The target is a PIN family protein from Bdellovibrionales, the toxin component of a toxin-antitoxin system.

Target sequence, which may cover only one domain: MIRAVVDTNITVSALLFGGLPLKVVQAALSKKFIWVTSPFLIEEAERVMSSDKFGLTAHEMKTLTSPIFSIAEIVIPTQTINAIPRCPADNRVLECAVEGKCTYIVSGDRRDLLVLKKFQNVDIITARQFMDRI

Starting sequence of the 94-residue minibinder: EDEFEEEIEEAIEQAEELIEEEDDESYREVLMEIAKEIKTIAGRKGKKALPRIKYLLKLLKILQGSDDEKVKEWVKMVAKFLKRRLKKLEEEED

Predicted starting complex, target first:
Amino acid sequence: MIRAVVDTNITVSALLFGGLPLKVVQAALSKKFIWVTSPFLIEEAERVMSSDKFGLTAHEMKTLTSPIFSIAEIVIPTQTINAIPRCPADNRVLECAVEGKCTYIVSGDRRDLLVLKKFQNVDIITARQFMDRI
Amino acid sequence: EDEFEEEIEEAIEQAEELIEEEDDESYREVLMEIAKEIKTIAGRKGKKALPRIKYLLKLLKILQGSDDEKVKEWVKMVAKFLKRRLKKLEEEED
């Protein structure tokens, strides 16, 4: 079964705004692939969604996130990766994907993640490319 | 208005059945939240209902990922009447 890490921006976009990012979340909830994540990525998504600009209470934020995080496979990375020194958060995505033995990283980050195209055995692709392959 | 309130009451009754059958605690919590929040829309006038409807539509979209066809059909029905109400209220804004 396909194993993938989804970057935080896609997760937040899915849960707050919908669209193609939401189709990635729905595919994981329908068990079409294994959503791999880490404590760092969970905390990052929750921190972003807790921003005052979105107007969610803590309860509402947790209600929106708990379905995907309850079925996600949580890994604890043991390697330190510094392939993207200007953006430490993107290194945490790489670490999670390597630890989780993922096939894909699903990202909208053209500057730092997508430009790599591949990291070790992990392909870095858009949500559109990912939905075409699953 | 009486039609919308009847749709709400029917949706809540059906949600209670789905909640009893749902094995996934996170989906059960989402169903319970929808049943609770949809009641707060009953009787609300004008634009005060908009944020609650938008929140409910987000929750309904999450449930579209369910493997349970009964849940999927319920989601379609509830989303349909909530979207009708949302559009009507947004037109009143002008």

The site is mostly helical. It combines hydrophobic target residues, including L16, L22, L29, L64 and P67, with polar ones such as Q26, S30, H59, E60, T63 and S70. The starting binder meets this surface with its second and third helices.

All structures and binding outcomes described here are computational predictions, and none comes from an assay. Each trial makes one mutation in the running best, which is initially the starting binder.

Trial 1 introduces I8V in helix 1 of the binder, where I8 has no lasting contact with the target. In terms of predicted binding, I8V makes the binder inferior to the running best. The variant cannot be placed on the target with confidence. Contacts do not explain the loss, although the shorter side chain might disturb the binder's own packing.

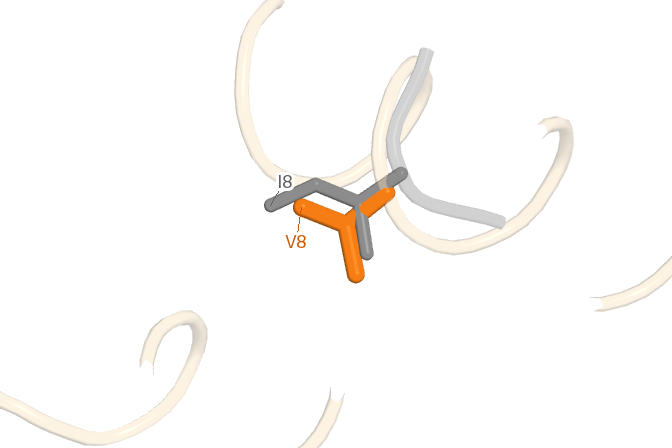
Close-up of I8V, with the old side chain gray and the new one orange; target residues, blue in these close-ups, are too distant to be drawn here. Here and below, any dashes link polar atoms that lie close in one sampled model; the discussion ignores those that don't recur across predictions.

Trial 2 tests E33F in helix 2. Binder E33 forms a hydrogen bond with target H59 and rests against target T63. E33F is predicted to weaken binding. No reliable arrangement of the complex emerges. Phenylalanine cannot supply that hydrogen bond, and its bulky, nonpolar ring is probably a poor match for these polar neighbours.

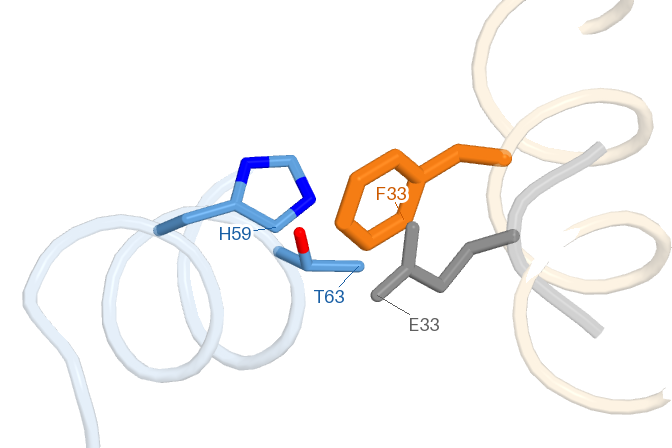
E33F laid onto the earlier design's pose, with target H59 and T63.

Trial 3 makes S26L in helix 2, replacing a serine that lies against target P67 and hydrogen-bonds to target S70. Should S26L be adopted, the target is expected to be held more weakly. The variant's position on the target is uncertain. Leucine lacks the hydroxyl and is considerably larger, so it may crowd a place where the two proteins approach closely.

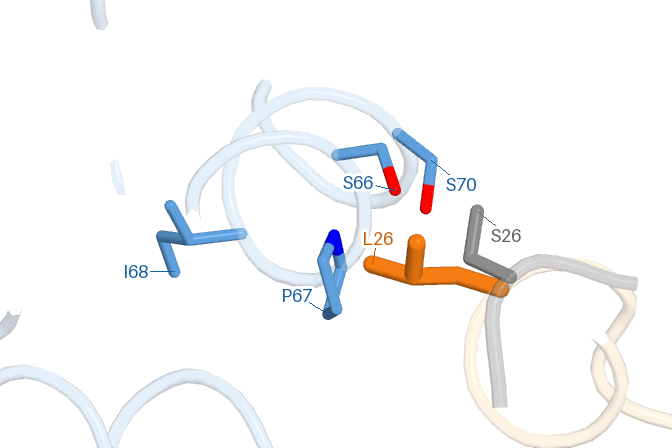
S26L superimposed on the earlier design's pose, beside target S66, P67, I68 and S70.

Trial 4 places L59D in helix 3, where binder L59 meets target L64. The binder bearing L59D is predicted to stick to the target far worse than the running best. No dependable bound structure is obtained. A likely cause is the cost of taking a carboxylate out of water and setting it against a leucine, which offers nothing to compensate the charge.

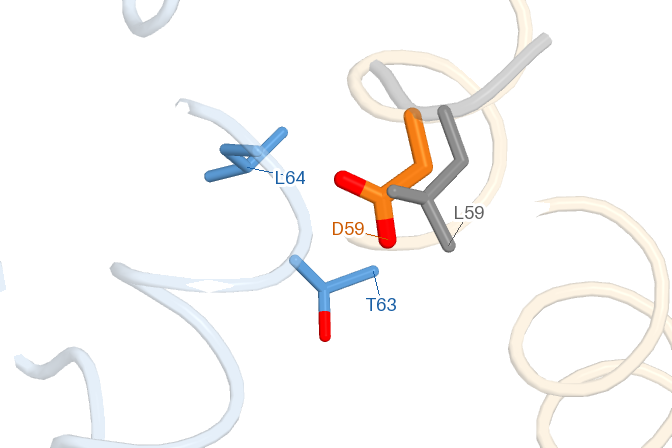
L59D laid onto the earlier design's pose, with target T63 and L64.

Trial 5 introduces D24I in the loop before helix 2, where D24 only grazes target I71. In terms of computed binding, D24I makes the binder superior to the running best, and it is carried forward. I24 has no persistent partner on the target. Elsewhere, binder E29 gains a hydrogen bond to target S66 and binder L59 reaches target T63. Binder S26 loses its contacts with target P67 and S70, and binder Q64 its hydrogen bond to target Q26. The benefit may come from removing a charge or from this resettling of the interface.

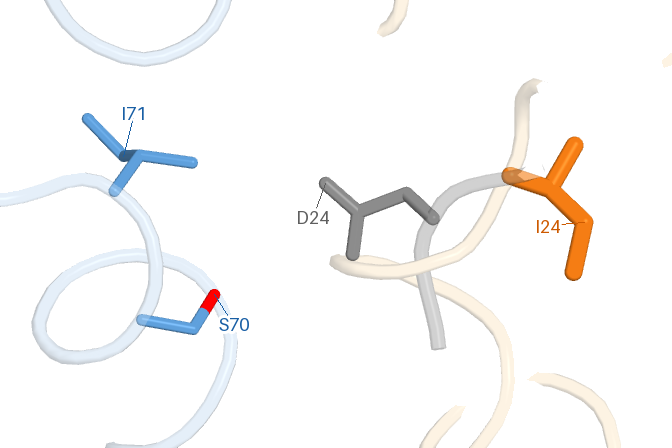
D24I, shown with target S70 and I71.

Trial 6 changes the same loop position with I24N, replacing the isoleucine that has no regular target contact. I24N is predicted to improve binding greatly, and the variant becomes the running best. N24 forms a hydrogen bond to the backbone of target L29, while binder L59 gives up its contact with target T63. The neutral amide may anchor the loop: it can donate a hydrogen bond, which neither an isoleucine side chain nor a charged aspartate can do.

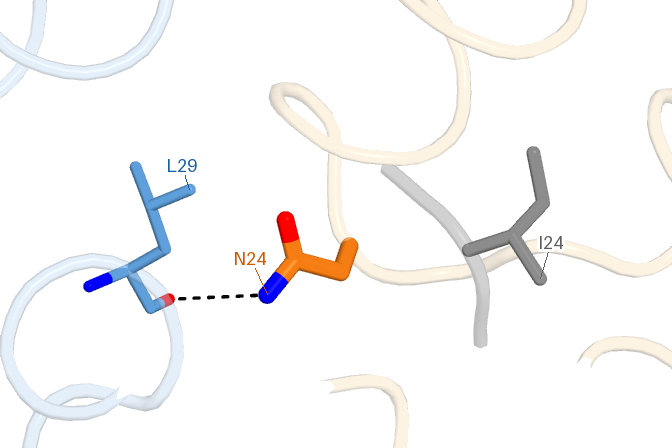
I24N and target L29, with the old binder laid onto the new pose.

Trial 7 tests Q64Y in helix 3, where binder Q64 now only brushes target Q26. Should Q64Y be adopted, the target is predicted to be held more weakly. The tyrosine makes a similarly marginal contact with Q26, so the larger ring adds no evident packing. The contacts leave the decline unexplained.

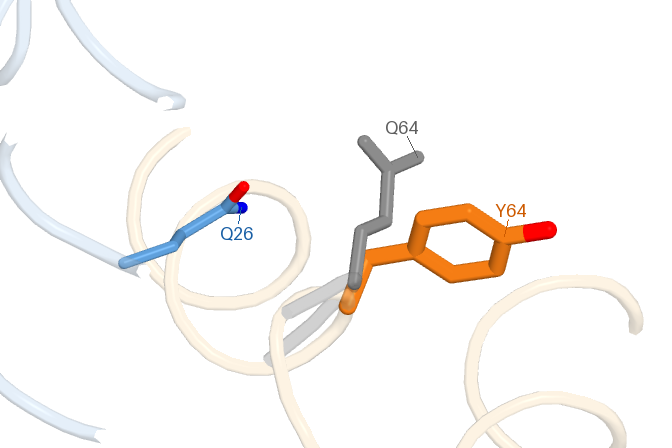
Q64Y, shown with target Q26.

Trial 8 applies L59D to the binder that now carries N24, in which L59 still leans on target L64. The binder bearing L59D is computed to stick far worse than the running best. Again the complex cannot be modelled with confidence. The same result in two backgrounds supports the inference that a negative charge is poorly tolerated beside this target leucine.

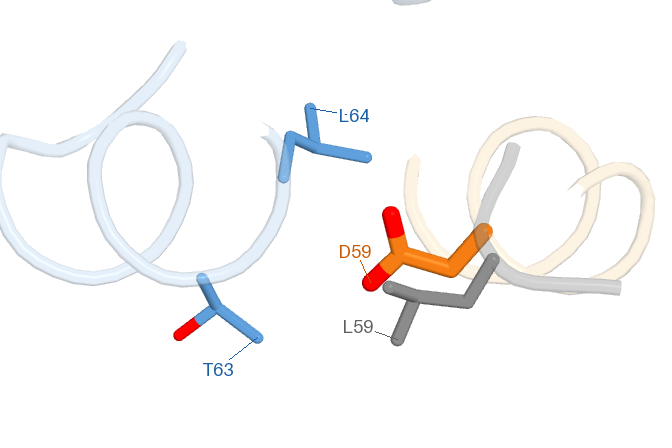
L59D superimposed on the earlier design's pose, beside target T63 and L64.

Trial 9 makes K58G in helix 3, where binder K58 lies across target L16 and L64. In terms of predicted binding, K58G makes the binder far inferior to the running best. The variant has no well-defined position on the target. The hydrocarbon stretch of a lysine can cover leucines despite the charge at its tip. Glycine removes that cover and may also destabilize the helix, and this trial cannot separate the two effects.

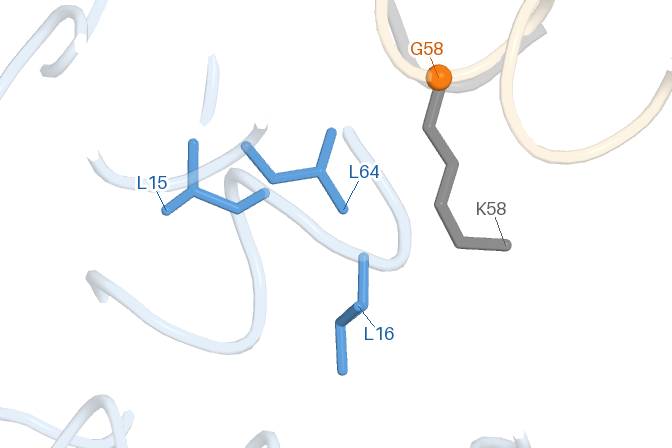
K58G, shown with target L15, L16 and L64.

Trial 10 introduces S26A in helix 2. In the running best, S26 touches target P67 and has no hydrogen bond to the target. S26A improves modelled binding and is retained. A26 keeps the contact with P67. Alanine plausibly suits this nonpolar neighbour because it stays small, unlike leucine, while shedding a hydroxyl and favoring helical structure.

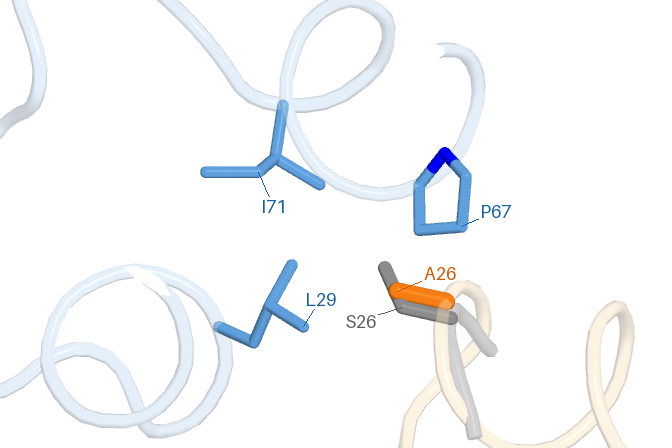
S26A among target L29, P67 and I71.

Trial 11 tests L59K, replacing the helix 3 leucine that sits against target L64. Should L59K be adopted, the target is expected to be held more weakly. K59 contacts target T63 and L64 and hydrogen-bonds to the T63 backbone. Binder Y27 gains a hydrogen bond to the backbone of target Q26, and binder Y55 trades its packing against T63 for a hydrogen bond. Binder E33, however, loses both target H59 and T63. Those losses, or the cost of a charge beside L64, may outweigh the new bonds.

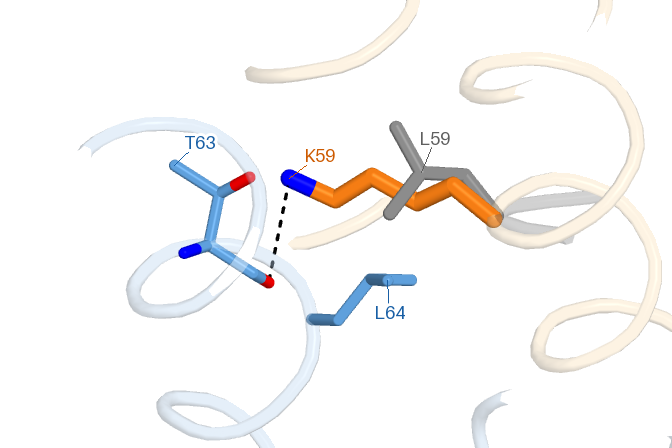
L59K, shown with target T63 and L64.

Trial 12 makes L59A, again starting from the leucine in contact with target L64. The binder bearing L59A is predicted to stick about as well as the running best, which keeps L59. A59 scarcely reaches L64. Binder R52 gains a hydrogen bond to the backbone of target G55 and packing against target E60, and binder Y55 gains contact with target L56. These gains may offset the lost packing. Taken with the aspartate and lysine variants, the result suggests that avoiding charge matters more here than size.

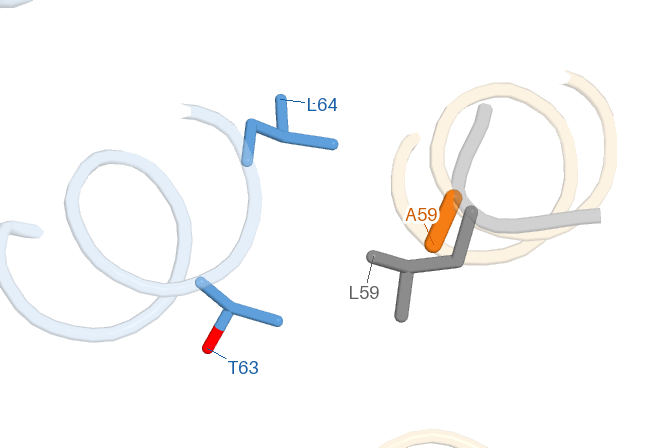
L59A beside target T63 and L64.

Trial 13 introduces E33N in helix 2, where E33 hydrogen-bonds to target H59 and touches target T63. In terms of predicted binding, E33N makes the binder superior to the running best, and it is carried forward. N33 keeps the T63 contact without the bond to H59. Along the same helix, binder A26 gains contact with target L29, while binder Y27 and E29 gain hydrogen bonds to the target's Q26 backbone and to its S66, respectively. A compact polar residue may let the helix settle in a way that glutamate and phenylalanine do not.

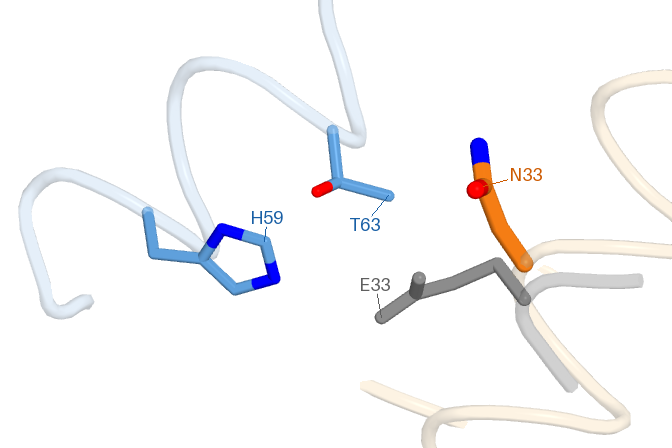
E33N, shown with target H59 and T63.

Trial 14 tests K58L at the helix 3 lysine that covers target L16 and L64. K58L is computed to weaken binding. L58 touches the same two leucines, so the contacts alone do not account for the difference. With glycine also unfavorable, the position may depend on lysine's combination of a long, flexible chain and a tip that can remain in water.

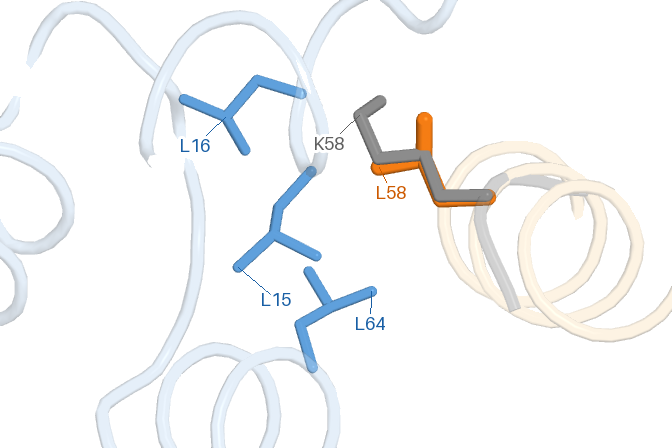
K58L among target L15, L16 and L64.

Trial 15 makes Y27M in helix 2. Binder Y27 rests on target L29 and hydrogen-bonds to target S30 and the backbone of target Q26. Should Y27M be adopted, the target is predicted to be held far more weakly. No trustworthy binding geometry is found. Methionine offers nonpolar surface but has neither the rigid ring nor the hydroxyl, which together probably let tyrosine satisfy this mixed patch.

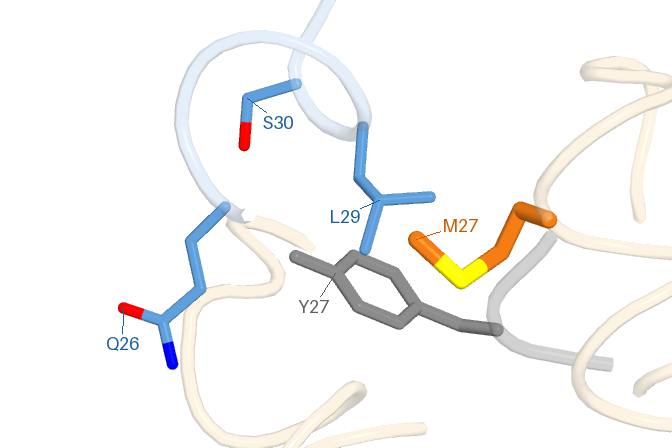
Y27M, shown with target Q26, L29 and S30.

Trial 16 introduces D67E in the loop after helix 3, where binder D67 makes no sustained target contact. The binder bearing D67E is expected to stick about as well as the running best, and the mutation is not retained. E67 just skims target K32. Although their charges are complementary, the contact is probably too slight to matter.

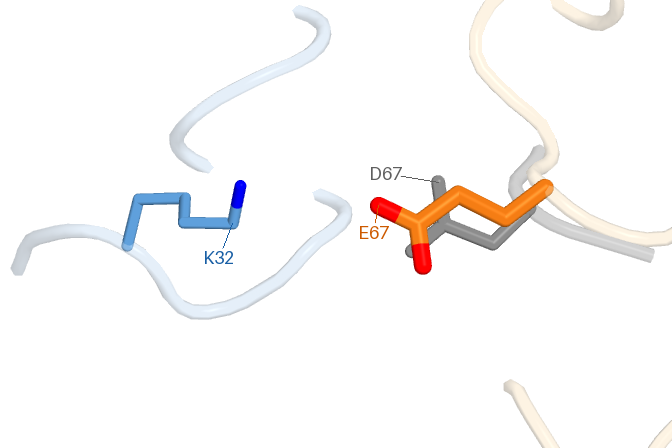
D67E, shown with target K32.

Trial 17 tests Y55H in helix 3, where the tyrosine lies against target L56, E60, T63 and L64. In terms of modelled binding, Y55H leaves the binder roughly on par with the running best, so Y55 stays. H55 still contacts E60 and L64, loses L56 and forms a hydrogen bond to T63. The smaller ring appears to make up in polar contact what it gives away in coverage.

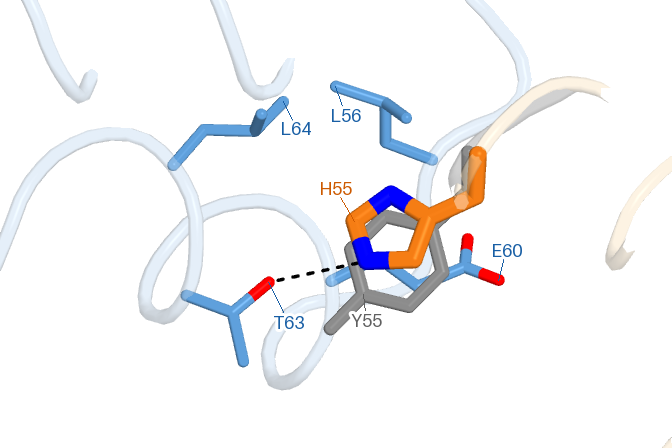
Y55H among target L56, E60, T63 and L64.

Trial 18 makes R52K in helix 3. Binder R52 lies alongside target E60 and forms a salt bridge with it. R52K has essentially no effect on predicted binding, and R52 is kept. K52 preserves the salt bridge without the additional packing, which suggests that the positive charge matters more than the group that carries it.

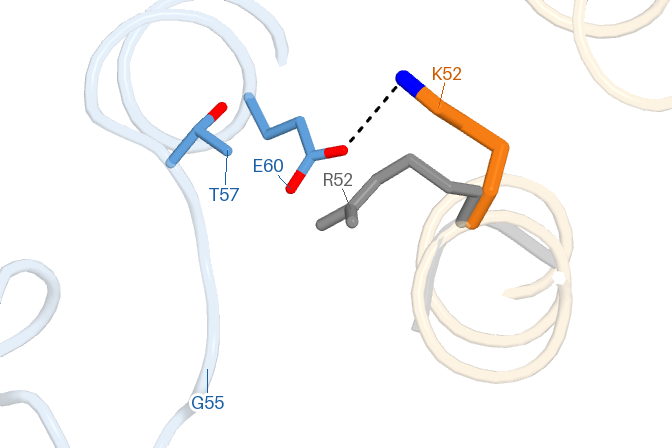
R52K, shown with target G55, T57 and E60.

Trial 19 introduces A26V in helix 2, where the alanine now touches target L29. Should A26V be adopted, the target is expected to be held more weakly. V26 contacts target L29, P67 and I71. Binder K61 gains a hydrogen bond to the backbone of target F17, and binder I62 reaches target I68. However, binder Y27 loses its hydrogen bonds to target Q26 and S30, and binder E29 its bond to target S66. In line with the leucine result, extra bulk here probably displaces helix 2 from its polar partners.

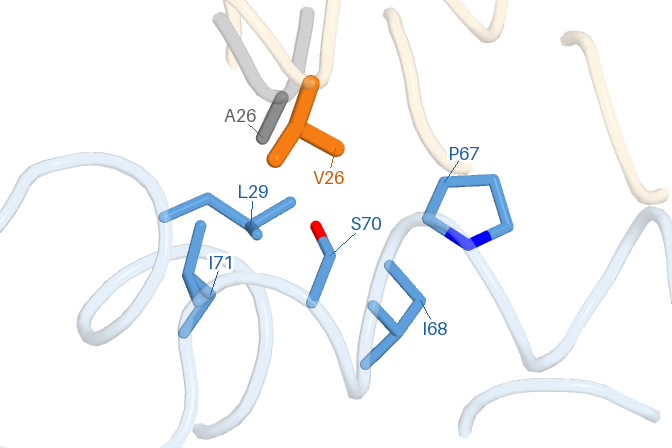
A26V among target L29, P67, I68, S70 and I71.

The best design overall is the one from trial 13. It carries D24N/S26A/E33N relative to the starting binder and is predicted to bind far better, with a confidently modelled interface.

Final sequence: EDEFEEEIEEAIEQAEELIEEEDNEAYREVLMNIAKEIKTIAGRKGKKALPRIKYLLKLLKILQGSDDEKVKEWVKMVAKFLKRRLKKLEEEED

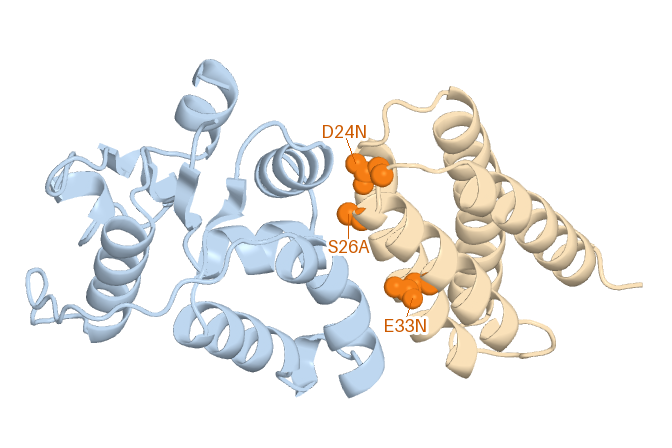
The whole final complex, with the target pale blue, the binder pale orange and the side chains of D24N/S26A/E33N as orange spheres.

The predictions favor a binder that covers the target's L16, L29, L64 and P67 with two helices and supplies hydrogen bonds around them. In the loop before helix 2, they favor asparagine at binder position 24, bonded to the backbone of target L29. On helix 2, they favor a small alanine at 26, a tyrosine at 27 that engages target Q26, L29 and S30, and a compact, neutral polar residue at 33 against target T63. Binder E25, E29, V30 and E37 extend this face across target I71, S66, P67 and H59, although their preferences are untested.

On helix 3, the predictions support arginine or lysine at binder position 52 opposite target E60, and tyrosine or histidine at 55. They favor lysine at 58 over target L16 and L64, and an uncharged residue at 59, where leucine and alanine perform alike. Binder K61 and I62 hydrogen-bond to target Q26 through their backbones.

The largest predicted losses come from aspartate at binder position 59, glycine at 58 and methionine at 27. The predictions also disfavor lysine at 59, leucine at 58, valine or leucine at 26 and phenylalanine at 33, along with I8V and Q64Y for reasons the contacts do not reveal. Added contact does not by itself improve computed binding, and the favored side chains appear to be those that fit while leaving their neighbours' interactions in place.